The target is the putative septation protein SpoVG from the Terrabacteria group.

Target sequence: MEVTDVRLRRVNTEGRMRAIASITFDQEFVVHDVRVIDGNNGLFVAMPSKRTPDGEFRDIAHPINSGTRGKIQEAVLEAYQKAEAPQQMEYEGAGAS

Starting binder sequence: SRARRLVEFLFRDFDAWTRRAIKDFAREARRRGVRSKSEALSLGIEVFRKYMGSEKFARQFAKMMMSNLESDEELREFVELVLRRQ

In silico complex, binder last:
Amino acid sequence: MEVTDVRLRRVNTEGRMRAIASITFDQEFVVHDVRVIDGNNGLFVAMPSKRTPDGEFRDIAHPINSGTRGKIQEAVLEAYQKAEAPQQMEYEGAGAS
Amino acid sequence: SRARRLVEFLFRDFDAWTRRAIKDFAREARRRGVRSKSEALSLGIEVFRKYMGSEKFARQFAKMMMSNLESDEELREFVELVLRRQ
Repeated sequence: MEVTDVRLRRVNTEGRMRAIASITFDQEFVVHDVRVIDGNNGLFVAMPSKRTPDGEFRDIAHPINSGTRGKIQEAVLEAYQKAEAPQQMEYEGAGAS
Repeated sequence: SRARRLVEFLFRDFDAWTRRAIKDFAREARRRGVRSKSEALSLGIEVFRKYMGSEKFARQFAKMMMSNLESDEELREFVELVLRRQ
């Protein structure tokens, strides 16, 4: 199972959420409402969940092994970094004054 | 308390796989008698490696948890709160 596309948009961040994303697996299956969370010392990926009437959370989709968890987190955080890249990250020469 | 807020954050905003990792951490912390944040950081890296797909992510998550607790007392409260959610 491979992540074949990530579509991500940045959101306003007075809270901890930094982005909302959709993940496509094997060009065949999409999971929406994946979130990028600011945990103070780094960014983390959370799979979509919904609140049950008893106040608990039931996940809609989540990995069930560390390998898949790692693939998802790597792909989503890479897409997040690319969303930052529009400023042409290699602007090093101009700042050398 | 910060421990209570951290539990709420982790159990609201993360998925069941990640919550399982946190529960295993708490059980292991009690079993080993871990009482300090530095010991908890090391334990967290060890435990979360089984869930996070790499040592890098395991370390990052363990550090995030510890940065949200100011003291060893808050760590101990956090562990107890997690165990009660079993």

All structures and binding effects here are computational predictions, not experimental measurements.

Are the binder mutations Arg12Phe and Gln60Tyr together harmful or helpful to the complex?

Result: Predicted to be very harmful. In the starting binder, Arg12 in helix 1 rests against target Phe57, and Gln60 in helix 4 against target Phe44. Pairing aromatic rings might seem attractive, but the variant has no reliable placement on the target. This round cannot separate the two mutations, and the starting binder remains the working design.

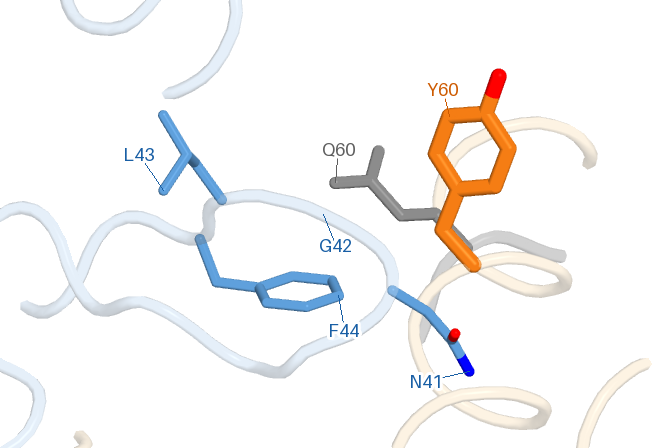
Gln60Tyr beside target Leu43 and Phe44, with the old side chain gray, the new one orange and target residues blue. Here and below, any dashes link polar atoms that lie close in one sampled model; the text follows the consensus of the predictions, so the two can differ.

What is the binding verdict on Asp15Lys?

Result: Unfavorable, with much weaker predicted binding. Binder Asp15, in the loop after helix 1, hydrogen-bonds to the backbone of target Met47 and lies against Met47 and His62. With lysine, no dependable complex emerges. A short carboxylate can accept a backbone hydrogen bond, which a long, positive side chain cannot, and that probably matters here.

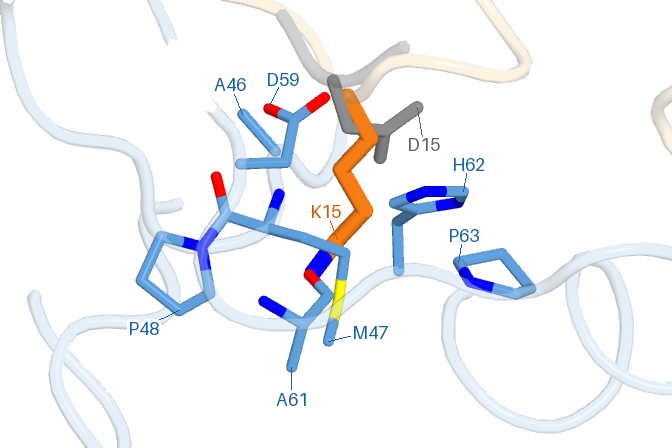
Asp15Lys laid onto the earlier design's pose, near target Met47, Asp59 and His62.

Does the Trp17Thr variant bind more tightly than the working design?

Result: Yes, it is predicted to bind more tightly. Trp17 in binder helix 2 lies across target Pro63, Ile64, Asn65 and Arg69, whereas threonine only grazes Asp59 and Arg69. Elsewhere, binder Asp15 gains a salt bridge to target Arg69, binder Arg19 settles on target Phe57, and the binder's Met52 backbone bonds to target Gln73, although binder Asn68 loses its bond to target Asn40. The bulky ring may have prevented a better overall fit. Thr17 enters the working design.

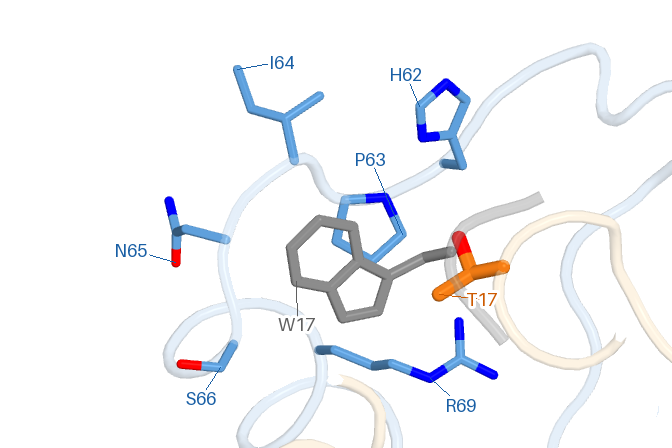
Trp17Thr beside target Pro63, Ile64, Asn65 and Arg69.

How is Phe57Glu in the binder expected to affect binding?

Result: Binding is likely to be severely impaired. The binder's Phe57, in helix 4, packs against Gln73, Glu74 and Leu77 on a target helix. The glutamate variant finds no convincing position. It plausibly suffers both from losing a broad nonpolar surface and from bringing negative charge toward target Glu74.

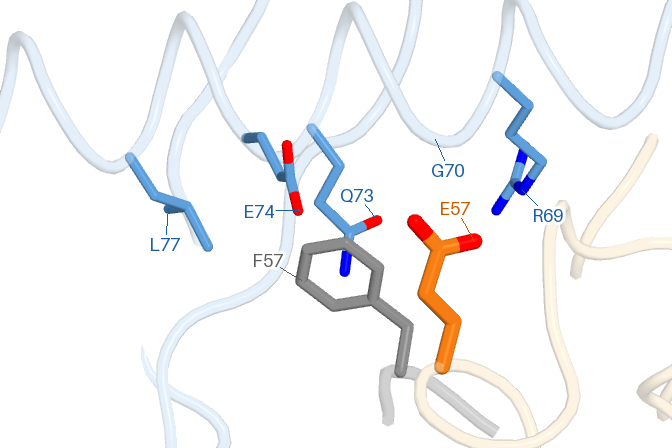
Binder Phe57Glu near target Gln73, Glu74 and Leu77.

Is Ala16Gly harmful or helpful to the complex?

Result: Helpful, by prediction. At the start of binder helix 2, both residues make a backbone hydrogen bond to target Asp59. Farther away, the binder's Gly53 backbone gains a bond to target Ser66. Removing the methyl group may let the binder settle differently, though the local contact does not explain the gain. Gly16 is carried forward.

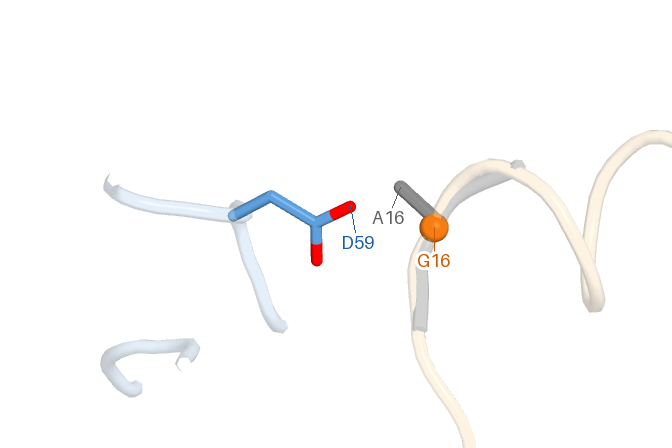
Ala16Gly beside target Asp59.

What is the binding verdict on Gln60Arg?

Result: Unfavorable, with weaker predicted binding. Like glutamine, arginine at binder position 60 leans on target Phe44. Its longer, charged side chain finds no additional partner in this variant, and the bond from binder Gly53 to target Ser66 disappears. The working design keeps Gln60.

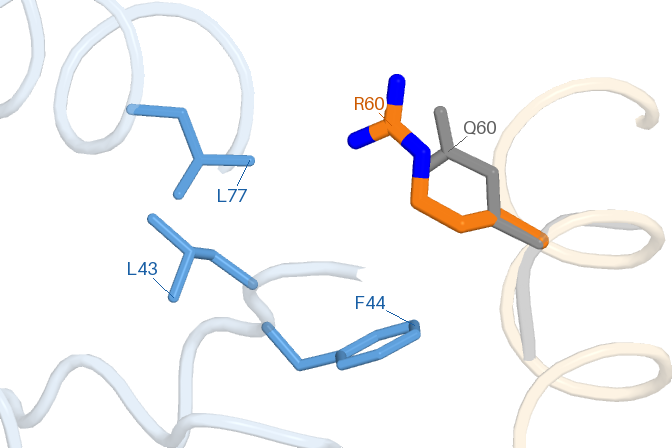
Gln60Arg near target Leu43, Phe44 and Leu77.

Does the Asp13Glu variant bind more tightly than the working design?

Result: No, predicted binding is essentially unchanged. Asp13, at the end of binder helix 1, touches target Ile37. The longer glutamate keeps that contact and adds a salt bridge and a backbone hydrogen bond to target Arg35. Extra polar contacts need not pay off, perhaps because they replace interactions with water. Asp13 stays.

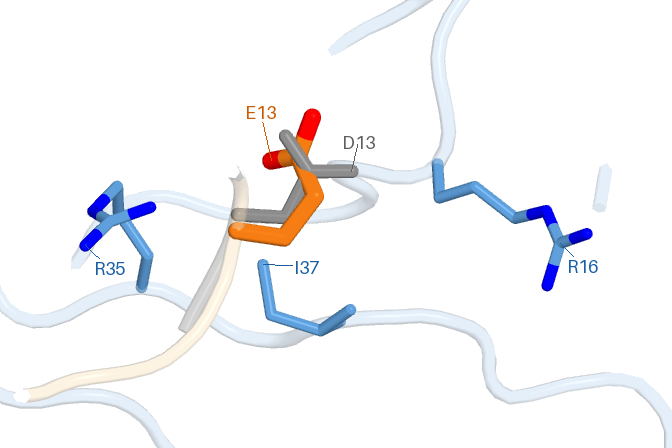
Asp13Glu near target Arg16, Arg35 and Ile37.

What binding outcome is expected from Phe14His together with Gly16Asn?

Result: Likely much worse than the working design. Histidine in the binder loop still touches target Ile37 and Phe44, and Asn16 preserves the backbone bond to target Asp59. However, binder Gly53 loses target Ser66, and binder Gln60 leaves target Phe44. A more polar ring on a hydrophobic patch could be responsible, as could added bulk at position 16.

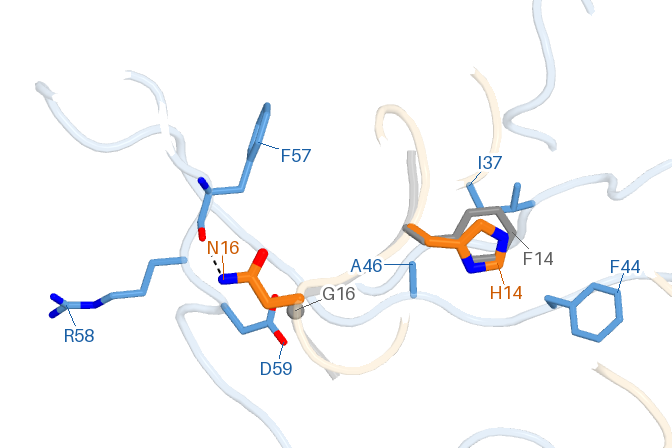
Phe14His and Gly16Asn near target Ile37, Phe44 and Asp59.

Are Thr18Gln and Gln60Arg together harmful or helpful to the complex?

Result: Predicted to be helpful. In binder helix 2, Thr18 hydrogen-bonds to target Arg69; the longer glutamine lies along Arg69 and reaches the backbone of target Val45. Arg60 keeps the contact with target Phe44 and now bonds to the Leu43 backbone, while binder Asn68 regains target Asn40.

Arg60 alone was unfavorable, so Gln18 makes the difference between those two variants. Whether it would help without Arg60 is untested. Both mutations join the working design.

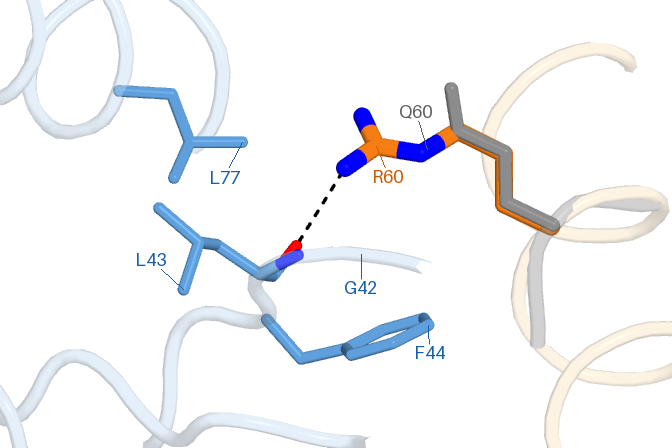
Gln60Arg near target Gly42, Leu43, Phe44 and Leu77.

What is the binding verdict on Arg60Glu with Phe61Glu?

Result: Unfavorable, with a large predicted loss. Both original residues in binder helix 4 cover target Phe44, and Arg60 also bonds to the target's Leu43 backbone. The double mutant cannot be placed with confidence. Two carboxylates seem poor partners for an aromatic patch, but their separate effects are unknown.

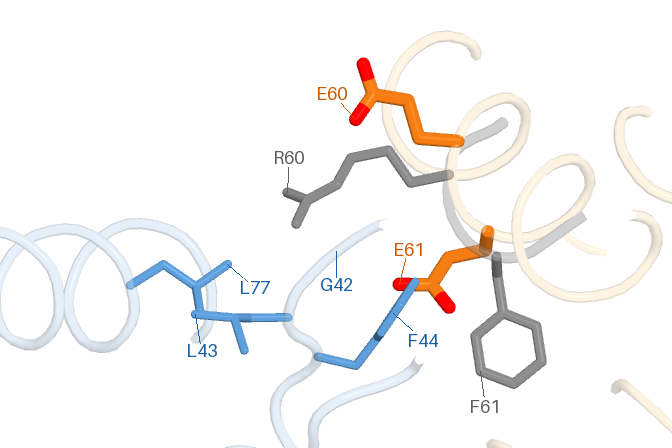
Arg60Glu and Phe61Glu laid onto the earlier design's pose, near target Leu43, Phe44 and Leu77.

Does the variant with Gln18Asn and Gly53Ala bind more tightly than the working design?

Result: No, predicted binding is far weaker. Binder Gln18 bonds to the target's Val45 backbone, and Gly53, in the loop before helix 4, bonds through its backbone to target Ser66. The variant yields no trustworthy complex. Asparagine may be too short to reach, or alanine may strain the loop, or both.

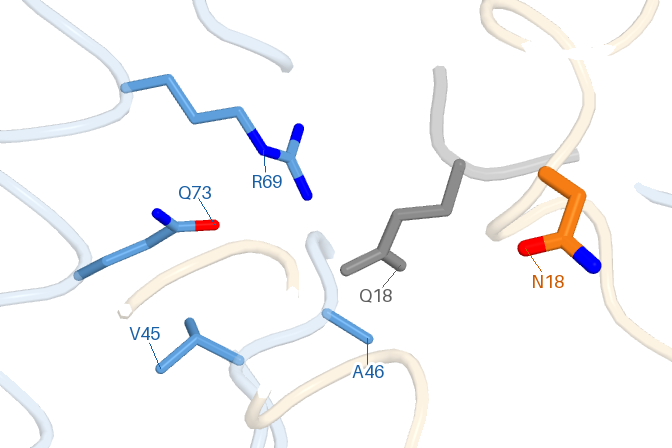
Gln18Asn laid onto the earlier design's pose, near target Val45, Ala46 and Arg69.

How is Met52Phe expected to affect binding?

Result: Binding is likely to be impaired. Met52 in binder helix 3 makes a backbone bond to target Gln73, while phenylalanine merely brushes Ser66 and Arg69. Binder Gln18 also loses target Arg69, binder Lys56 loses its salt bridge to target Glu74, and binder Phe57 leaves target Leu77. The rigid ring may displace the binder from this target helix.

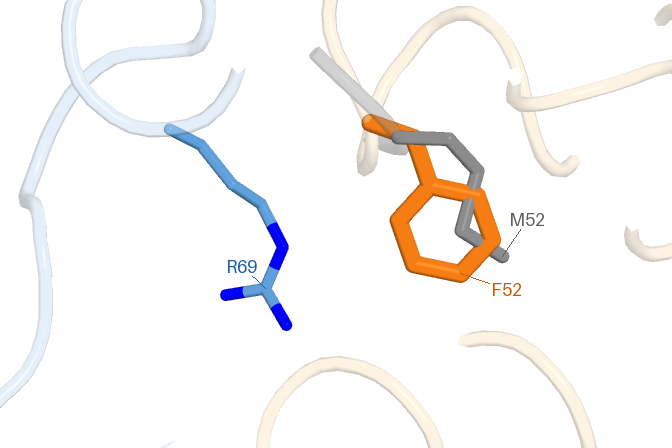
Met52Phe beside target Arg69.

Is Phe9Ser harmful or helpful to the complex?

Result: Harmful, in the prediction. Phe9 in binder helix 1 covers target Arg16, Ile37 and Gly39. Serine touches and hydrogen-bonds to Arg16 but misses the other two. Binder Asp13 picks up target Arg16, and binder Thr17 replaces Gln18 against target Arg69. These contacts apparently do not compensate for the lost nonpolar coverage.

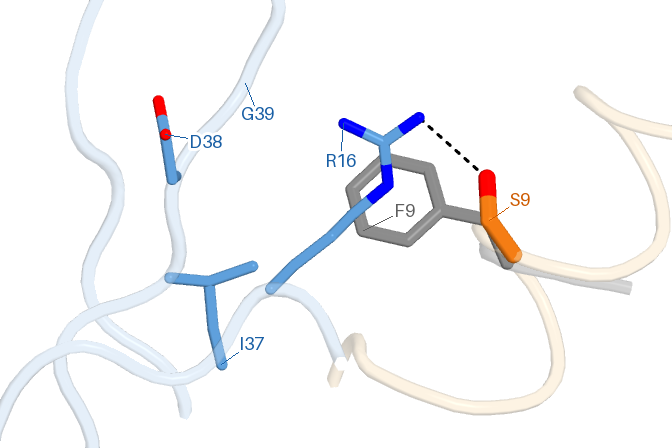
Phe9Ser near target Arg16, Ile37 and Gly39.

What is the binding verdict on Arg19Phe?

Result: Unfavorable, with much weaker predicted binding. Either residue in binder helix 2 packs on the target's Phe57. The binder's Thr17 backbone gains a bond to target Asp59, but binder Asp15 and Gln18 lose their packing on target Ala46 and Arg69, respectively. Arginine's positive charge may suit a site near Asp59, though the contacts do not fully explain so large a drop.

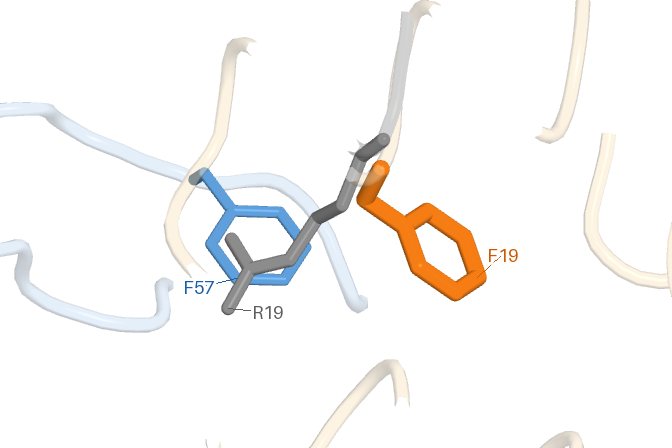
Arg19Phe beside target Phe57.

Does the Arg12Thr variant bind more tightly than the working design?

Result: No, predicted binding is about the same. In the working design, binder Arg12 only skims target Phe57, and threonine makes no lasting contact with the target. That marginal contact appears dispensable. Arg12 is retained.

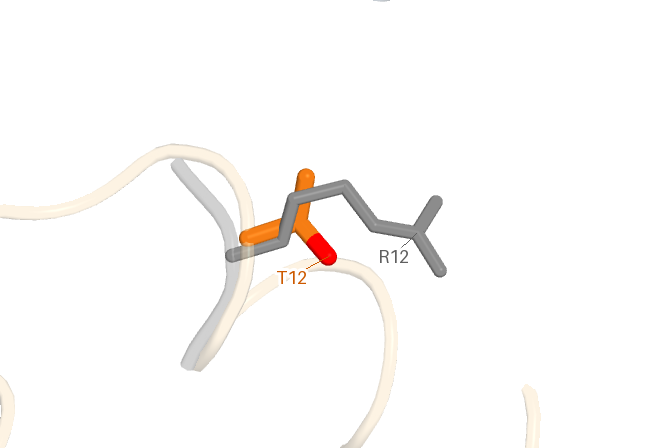
Arg12Thr, with no target residue close enough to draw.

What binding outcome is expected from Phe57His in the binder?

Result: Likely far poorer than the working design. Histidine keeps contact with target Gln73 and hydrogen-bonds to Glu74, but no longer reaches Leu77. Binder Gln18, Gly53 and Lys56 lose their contacts with target Arg69, Ser66 and Glu74, respectively. A smaller, polar ring seems unable to replace phenylalanine's packing, even with a new hydrogen bond.

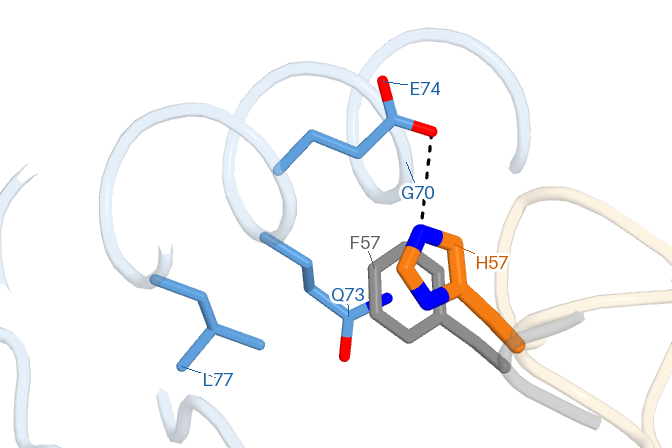
Binder Phe57His near target Gln73, Glu74 and Leu77.

Is Arg12Phe by itself harmful or helpful to the complex?

Result: Predicted to be very harmful. Binder Arg12 has just a glancing contact with target Phe57, yet phenylalanine leaves no credible binding arrangement. Since threonine is tolerated, the ring is a likelier problem than the loss of arginine, although the contacts do not show why. This mutation may also account for the first round's outcome, leaving the effect of Tyr60 unknown.

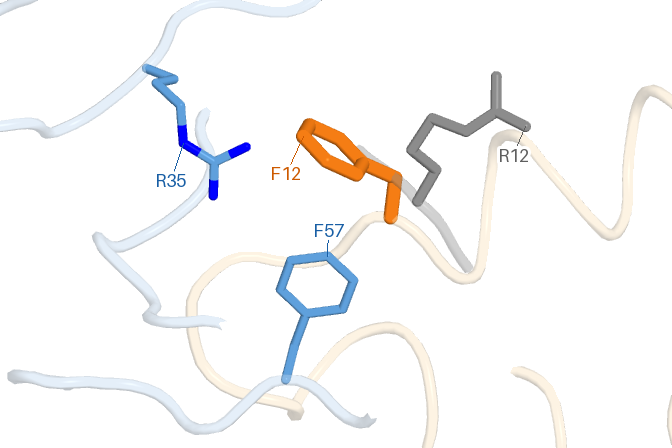
Arg12Phe laid onto the earlier design's pose, near target Arg35 and Phe57.

What is the binding verdict on Phe57Leu in the binder?

Result: Unfavorable, with a steep predicted decline. Where phenylalanine packs on target Gln73, Glu74 and Leu77, leucine only just reaches Gly70 and Gln73. Binder Gln18, Met52 and Lys56 lose their contacts with target Arg69, Gln73 and Glu74, respectively. Taken with glutamate and histidine, this suggests that the site needs a large, flat, nonpolar side chain, and that hydrophobicity alone is insufficient.

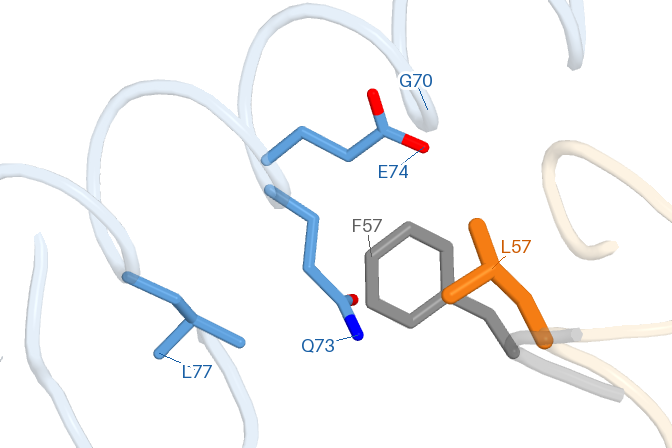
Binder Phe57Leu near target Gly70, Gln73, Glu74 and Leu77.

Does the Lys56Met variant bind more tightly than the working design?

Result: No, predicted binding hardly changes. Lys56 in binder helix 4 forms a salt bridge with target Glu74, whereas methionine has no persistent target contact. The bridge seems to contribute little, so its loss in earlier variants probably reflected a shifted fit more than it caused their decline. Lys56 stays.

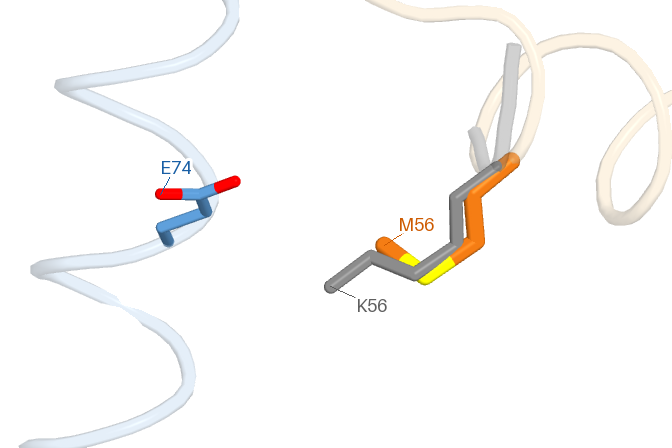
Lys56Met beside target Glu74.

The best design overall carries Ala16Gly, Trp17Thr, Thr18Gln and Gln60Arg. It is predicted to bind far better than the starting binder, with a confidently modelled interface.

Final binder sequence: SRARRLVEFLFRDFDGTQRRAIKDFAREARRRGVRSKSEALSLGIEVFRKYMGSEKFARRFAKMMMSNLESDEELREFVELVLRRQ

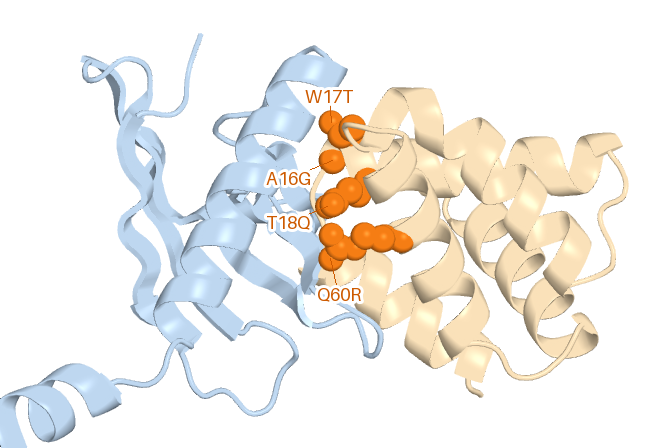
The whole final complex, with the target pale blue, the binder pale orange and side chains that differ from the start as orange spheres.

For this target, the predictions favor phenylalanine at binder position 57, against target Gln73, Glu74 and Leu77, and at position 9, over target Arg16, Ile37 and Gly39. Binder Phe14, Phe61 and Met64 cover the patch around target Phe44, though none was changed alone.

They also favor polar groups that reach the target's backbone: binder Asp15 to Met47, with a salt bridge to Arg69, and the binder pair Gln18 and Arg60 to Val45 and Leu43. Small residues are preferred at binder positions 16 and 17, with arginine at 19 and methionine at 52. Binder positions 12, 13 and 56 tolerate threonine, glutamate and methionine, respectively, without predicted gain.

The changes to avoid in the binder are a positive charge at 15, phenylalanine at 12, 19 or 52, paired acids at 60 and 61, and smaller or polar replacements for Phe9 and Phe57.